Client: The target is the archaeal arsenate-mycothiol transferase ArsC2: MKKVLFICVHNSCRSQMAEGFGRALGKNLIEVRSGGTEEGHQVDPLAIEVMKDKGIDISNHVSKEVDSWDWADRLIVMGCDAEESCPALFVPKLENWDLDNPKGKQMDEYRRVRDLIEEKVRELIEEEKKG

The starting nanobody is: QVQLVESGGGLVQAGGSLRLSCAASRSTSKTLRSGWYRQAPGKQRELVADIFLPYLIRYADSVKGRFTIARDNAKNTAYLQMNSLKPEDTAVYYCNAIILGKGIQELWGQGTQVTVSS

Computed backbone of the complex, before any changes:
């Protein structure tokens, strides 16, 4: 069973939503975790709200810093939060979804990013069904 | 802020050995990749070796069997053991790391000269 690690900076929003979809949609096909590149805080309340609208409860998730990446078969970065662009990097197993960071913006942006994440997770699951 | 500090370069005769070190100034337990690149005068920078912990080590064809990359996570240091050196290995050697810090960061050292005399 493929092991997938979703990463963003604080593990409070995008990577938590990706973990939520991964657990809900990929049950028995993928094992998912998420984490941050920096110290964890609480899961973003707006992320919890928009995921609840999709029938997925992430309120009990814990924001945490990644302590190791070697568990994962696929390492997926939500985005780099760089001012201009994410650096082009070659790292085996690394994929960059390059999603906008909705933090600090209106609920419509959270919903838009949530829907993009769902689409990406569904594509990932379809890839793993073929393999 | 994490800085990479290279050491171990210098002048050596053909057939000799050198060990390059690349120490991180702060803990980098979240290093995704450590690597070494080199650039000879008038040429493009090329990958020499990299290590993506713990699964994958790659070498340029020109150095396979002669160079060995390793990482000591406790010391936050990457090493390049260079054996059976040839004049063609003469270049500035740069260490590189990709880390999970404030986002994904690519870091470069300042470079260390390796000169292999015939």
């Amino acid at each position: 069973m493929k092991k997938v690690l979703f990463i963003c900076v604080h593990n409070s929003c995008r990577s938590q939503m990706a973990e939520g979809f991964g657990r809900a949609l990929g049950k028995n096909l993928i094992e998912v975790r998420s984490g941050g590149t920096e110290e964890g805080h609480q899961v973003d309340p707006l992320a919890i709200e928009v995921m609840k609208d999709k029938g997925i409860d992430i309120s009990n998730h814990v924001s945490k810093e990644v302590d190791s990446w070697d568990w994962a078969d696929r390492l997926i970065v939500m985005g780099c939060d760089a001012e201009e662009s994410c650096p082009a990097l070659f790292v085996p197993k690394l994929e960059n979804w390059d999603l906008d960071n909705p933090k600090g913006k209106q609920m419509d942006e959270y919903r838009r990013v949530r829907d993009l994440i769902e689409e990406k997770v569904r594509e990932l699951i379809e890839e793993e069904k073929k393999g | 802020q994490v800085q990479l500090v290279e050491s171990g370069g210098g002048l050596v005769q053909a057939g000799g050995s050198l060990r390059l070190s690349c120490a991180a100034s702060r803990s980098t337990s979240k290093t995704l990749r450590s690597g070494w690149y080199r650039q000879a005068p008038g040429k493009q920078r090329e990958l020499v070796a990299d290590i993506f912990l713990p699964y994958l080590i790659r070498y340029a064809d020109s150095v396979k069997g002669r160079f060995t990359i390793a990482r000591d996570n406790a010391k936050n240091t990457a090493y390049l053991q260079m054996n059976s050196l040839k004049p063609e290995d003469t270049a500035v050697y740069y260490c590189n790391a990709i880390i999970l810090g404030k986002g994904i960061q690519e870091l470069w050292g300042q470079g260390t000269q390796v000169t292999v005399s015939s």

Consultant: All structures here, and the binding outcomes drawn from them, are computed rather than measured.

Client: The first candidate swaps the binder's L to F at position 56, R to K at 58, G to K at 101 and I to L at 104. Is it stronger or weaker than the start?

Consultant: The start has no reliable placement on the target, so the old contacts are unknown. Predicted binding is weaker. The candidate cannot be placed either, leaving the drop unexplained.

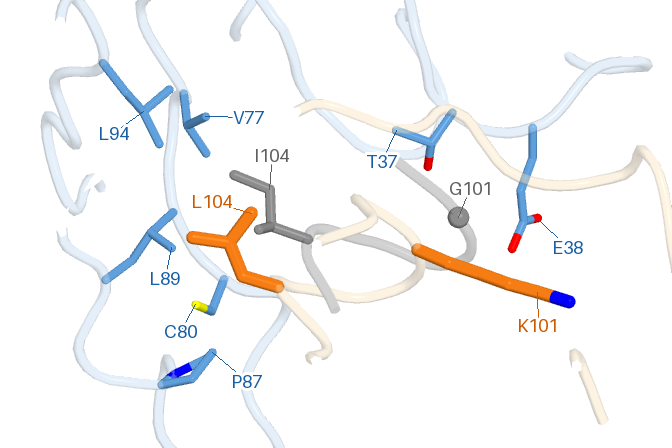
Binder swaps I to L at 104 and G to K at 101, old side chains gray and new orange, with target T37, V77 and P87 in blue. The close-ups each come from a single predicted structure, whose polar contacts are dashed; the text goes by what most predictions agree on, which may be fewer bonds.

Client: Which way do Y to P at position 55, G to S at 101 and E to Y at 106 move binding?

Consultant: Downward from the start, in the prediction, again without dependable contacts to interpret.

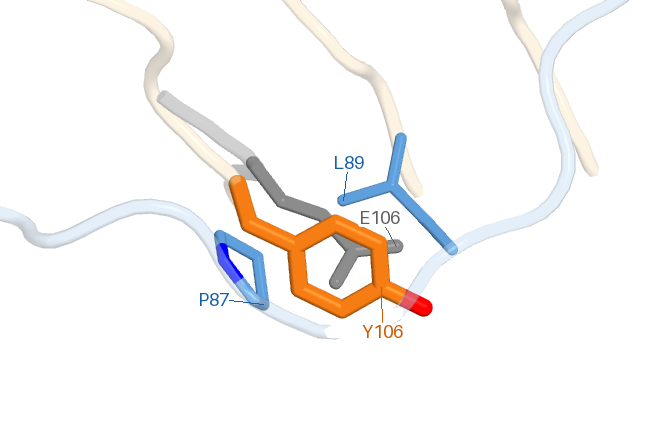
E to Y at 106, with target P87 and L89.

Client: How does F to L at position 52 rank alone?

Consultant: Below the start in predicted binding. Neither docks convincingly, so the cause is unclear, and the start remains the best design so far.

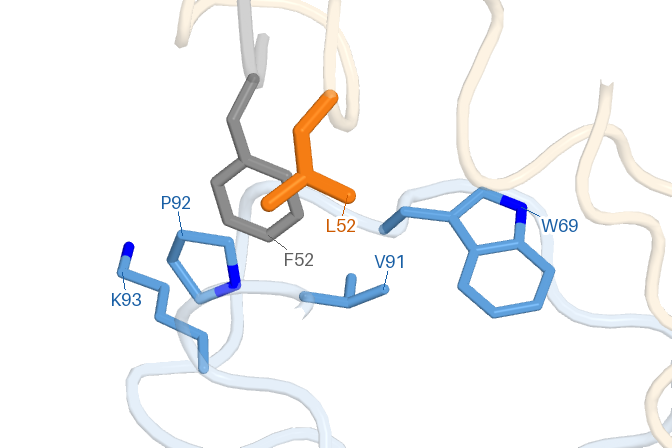
F to L at 52, with target W69, V91, P92 and K93.

Client: With P to D at position 54, L to K at 56 and L to F at 100, does the binder hold on as well?

Consultant: Yes, and it is predicted to hold far better, so these swaps carry forward. A defined pose appears, with F100 in CDR3 against target I7, C8, V9, T37 and V77. An aromatic ring plausibly suits this largely hydrophobic patch. Binder D54 and K56 make no consistent contact, though the credit cannot be assigned to one swap.

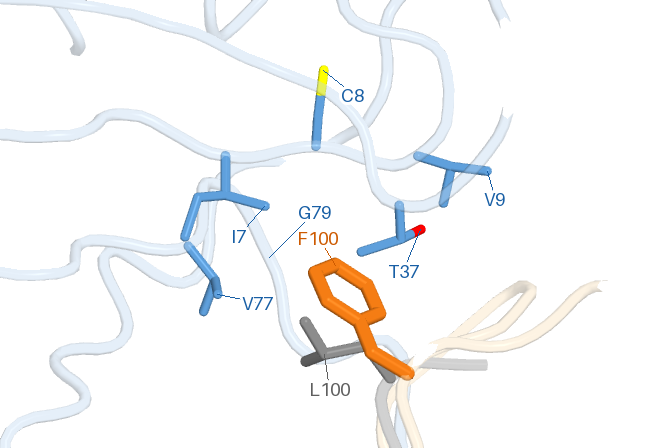
L to F at 100, the old binder overlaid on the new pose, with target I7, C8, V9, T37 and V77.

Client: Is binding stronger or weaker with L to G at position 53, I to L at 104 and E to V at 106?

Consultant: Binder L53 rests on target W69, I104 on V77, C80 and P87, and E106 on P87. The candidate is predicted to be far weaker, and its pose becomes uncertain. Trimming side chains in two loops may remove too much support.

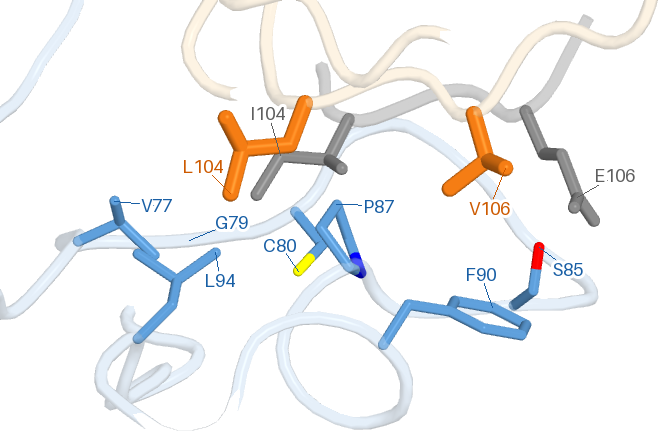
I to L at 104 and E to V at 106, with target V77, C80 and P87.

Client: Where do R to H at position 33, L to G at 53, Y to S at 55 and I to L at 104 take binding?

Consultant: Binder R33 grazes target F90 and V91, while Y55 leans on target D70 and hydrogen-bonds to K93; positions 53 and 104 sit as just described. Predicted binding moves upward, making this the best design so far.

The pose shifts. H33 meets target V91, G53 skims W69 and D70, and S55 hydrogen-bonds to D70. L104 keeps a backbone hydrogen bond with target C80 and adds contact with N96. Elsewhere, binder K30 gains a salt bridge to target E65, while some packing on target F90, V91 and P92 goes. The new polar contacts may help, but no swap is isolated. Since the swaps at 53 and 104 are tolerated here, valine 106 becomes a suspect in the previous candidate.

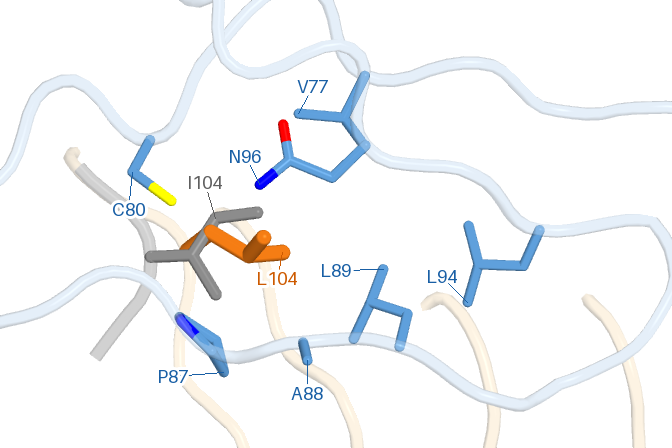
I to L at 104, with target V77, C80, P87 and N96.

Client: How would you rank K to N at position 30, H to Y at 33, F to L at 52 and G to N at 101?

Consultant: Binder K30 pairs with target E65, H33 touches V91, F52 lies against L75, K93 and L94, and G101's backbone bonds to T37. Predicted binding falls far below the best design so far, with no trustworthy pose. Losing the salt bridge is one possible cause.

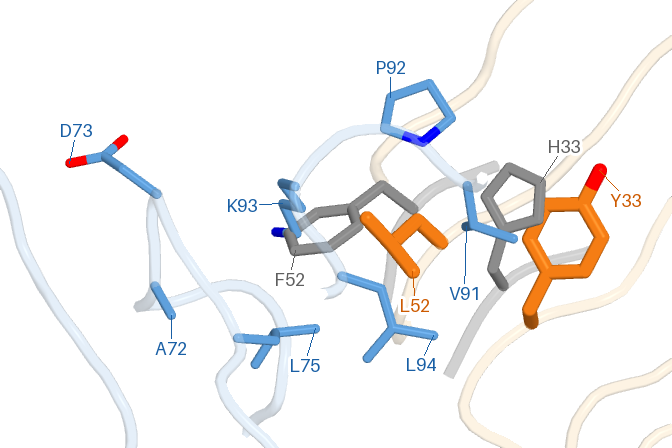
F to L at 52 and H to Y at 33, with target L75, V91, K93 and L94.

Client: Does it hold on as well with T to K at position 31?

Consultant: T31 makes a backbone hydrogen bond to target W69. The candidate is expected to hold less well. That bond survives, but binder L104 loses target V77, so the local contacts offer little explanation.

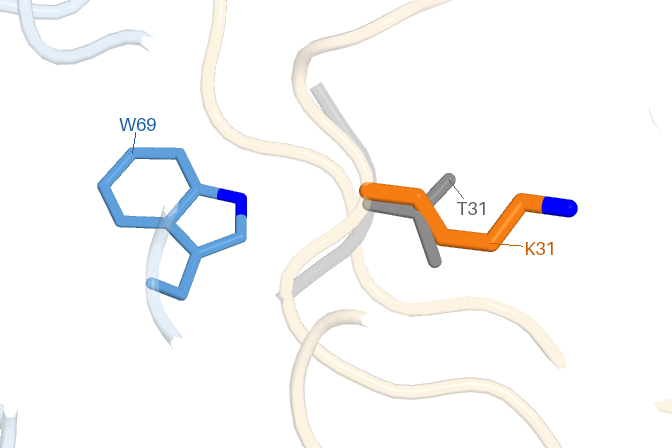
T to K at 31, with target W69.

Client: Stronger or weaker with L to M at position 32, F to L at 52, G to S at 53 and F to I at 100?

Consultant: Binder L32 nestles among target I7, W69, L75 and L94. F52 shares the last two, G53 brushes W69 and D70, and F100 covers the patch around V9. Modelled binding is far weaker, with no settled placement. Reshaping several hydrophobic contacts together probably spoils the fit.

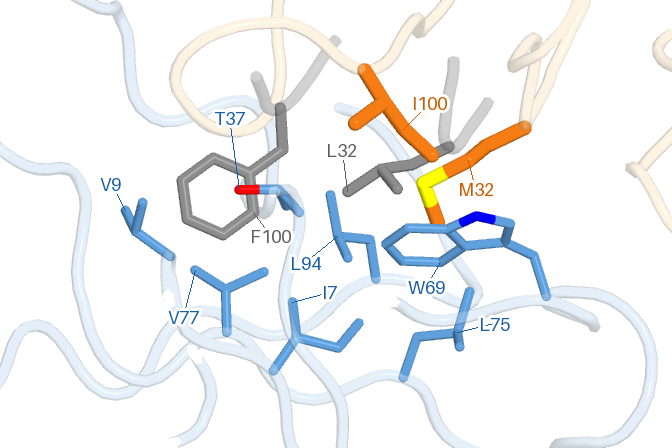
F to I at 100 and L to M at 32, with target I7, V9, W69 and L75.

Client: In what direction does S to F at position 55 move binding?

Consultant: S55 hydrogen-bonds to target D70. The prediction moves sharply downward, and the pose is no longer dependable. Phenylalanine adds bulk and has no hydroxyl to offer a carboxylate, which likely makes it a poor neighbor.

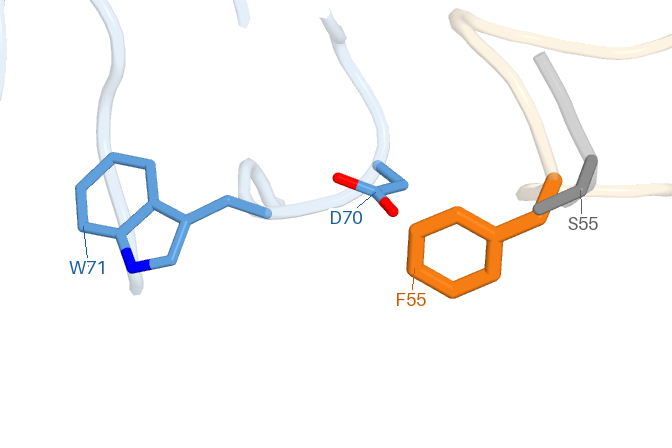
S to F at 55, with target D70 and W71.

Client: Where does a candidate with F to L at position 52, D to G at 54 and F to L at 100 rank?

Consultant: Both phenylalanines sit as before, and in the current pose D54 hydrogen-bonds to target S68 and the W69 backbone. Predicted binding is below the best design so far. L52 keeps the same partners, but G54 loses those bonds and L100 no longer reaches target I7 or V9. Either loss could matter.

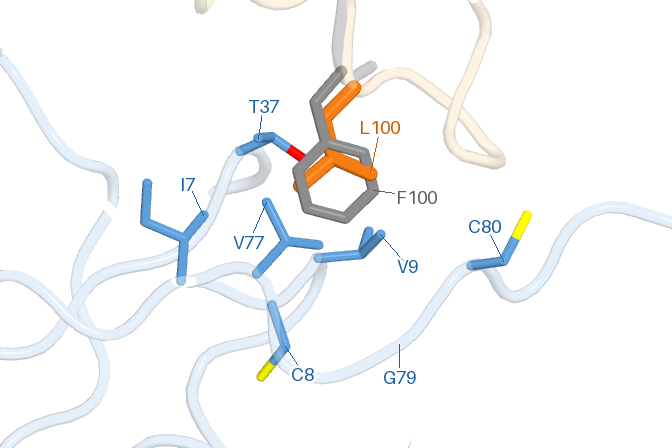
F to L at 100, with target I7, C8, V9, T37 and V77.

Client: Is the hold as good with only D to Q at position 54?

Consultant: Besides bonding to target S68 and W69, D54 sits near the like-charged D70. The computed hold is poorer. Q54 still contacts D70 but loses the S68 and W69 bonds, and binder K56 lets go of D70. Those bonds seem to outweigh any relief from repulsion.

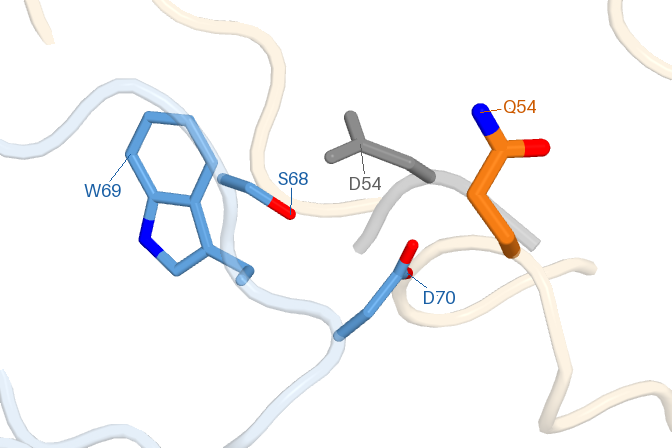
D to Q at 54, with target S68, W69 and D70.

Client: Do F to W at position 52, D to G at 54, S to T at 55 and R to P at 58 make a stronger or weaker binder?

Consultant: F52 touches target L75, K93 and L94, D54 and S55 engage the S68 to D70 stretch, and R58 rests on P92. The prediction is much weaker, without a credible pose. Crowding by tryptophan, lost hydrogen bonds or proline's backbone constraint could each contribute.

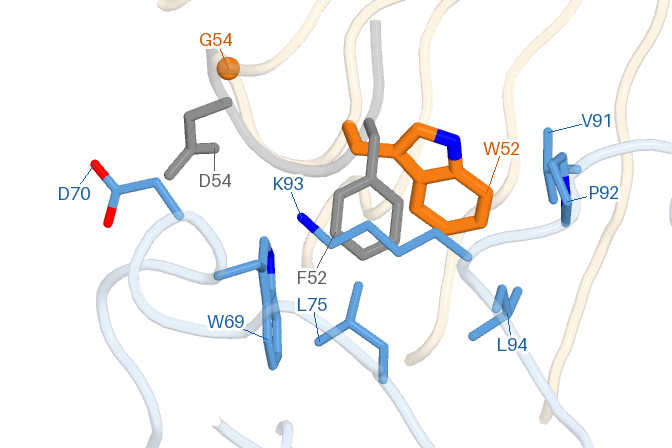
F to W at 52 and D to G at 54, with target W69, D70, L75 and K93.

Client: Which way does binding go with D to G at position 54, K to T at 56, F to L at 100 and G to N at 101?

Consultant: K56 bonds to the backbone of target D70 and A72 and forms a salt bridge with D73; the others sit as described. Predicted binding goes down. T56 turns to target K93, G54 only grazes D70, L100 misses C8 and V9, and N101 has no stable partner. The accumulated losses probably exceed the gains.

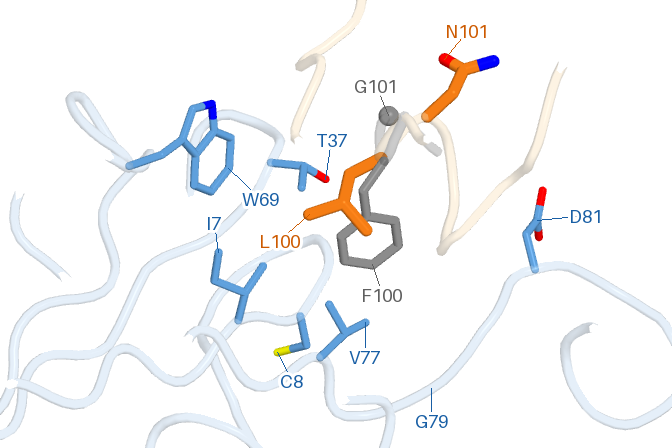
F to L at 100 and G to N at 101, with target I7, C8, T37 and V77.

Client: How does F to L at position 52 alone rank against the best design so far?

Consultant: F52 lies on target L75, K93 and L94. The candidate ranks higher in predicted binding and is kept. L52 retains those partners, while binder L104 trades target V77 for L89, L32 loses L75, and K56 stops packing against D70. The smaller side chain may let the interface resettle, though the contacts do not clearly explain the gain. The same swap hurts the starting design, so its value appears to depend on context.

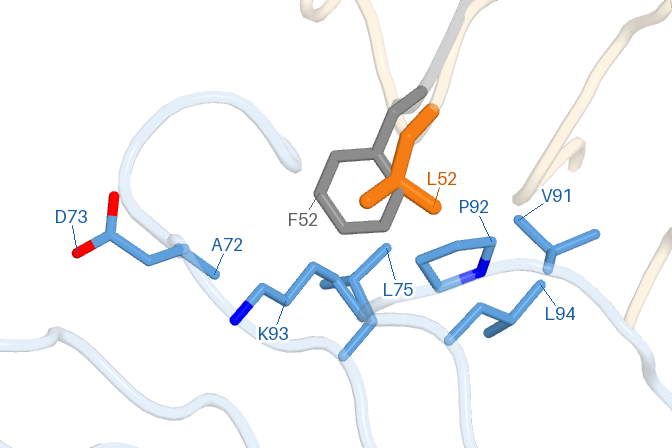
F to L at 52, with target L75, K93 and L94.

Client: Does that design hold on as well with K to N at position 30?

Consultant: K30 lies against target T37 and pairs with E65. The predicted hold is far poorer. N30 merely brushes target W69, and binder T31 loses its bond there. Short, neutral asparagine apparently cannot replace lysine's reach and charge.

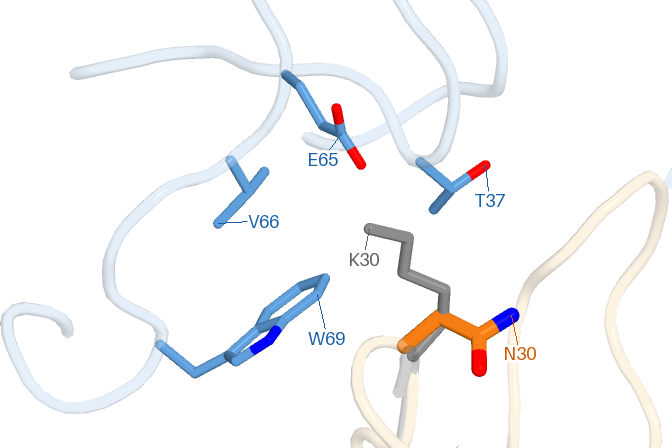
K to N at 30, with target T37, E65 and W69.

Client: Which design is best overall?

Consultant: The one carrying H33, L52, G53, D54, S55, K56, F100 and L104. It is predicted to bind far better than the start, with moderate confidence in its interface: QVQLVESGGGLVQAGGSLRLSCAASRSTSKTLHSGWYRQAPGKQRELVADILGDSKIRYADSVKGRFTIARDNAKNTAYLQMNSLKPEDTAVYYCNAIIFGKGLQELWGQGTQVTVSS

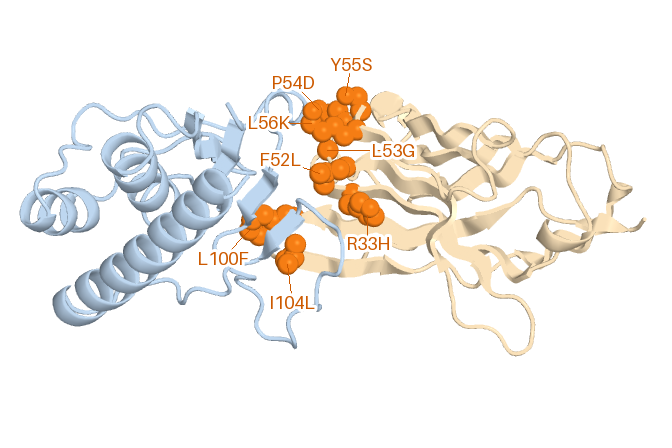
The final complex, with the target pale blue, the binder pale orange and side chains that differ from the start as orange spheres.

Client: What does this target want from a binder?

Consultant: The predictions favor hydrophobic packing supported by specific polar contacts. Single swaps support a long, positive lysine at 30 for target E65, aspartate at 54 for S68 and W69, a small hydroxyl side chain at 55 for D70 and, in this pose, leucine at 52 against L75, K93 and L94. Evidence is less direct for phenylalanine at 100 on the target's I7, V9 and V77 patch, leucine at 32 on W69 and L94, and leucine at 104 by C80 and P87.

They disfavor asparagine at 30, lysine at 31, glutamine at 54 and phenylalanine at 55. Shrinking F100 or putting glycine at 54 also accompanies weaker predicted binding, though only ever alongside other swaps.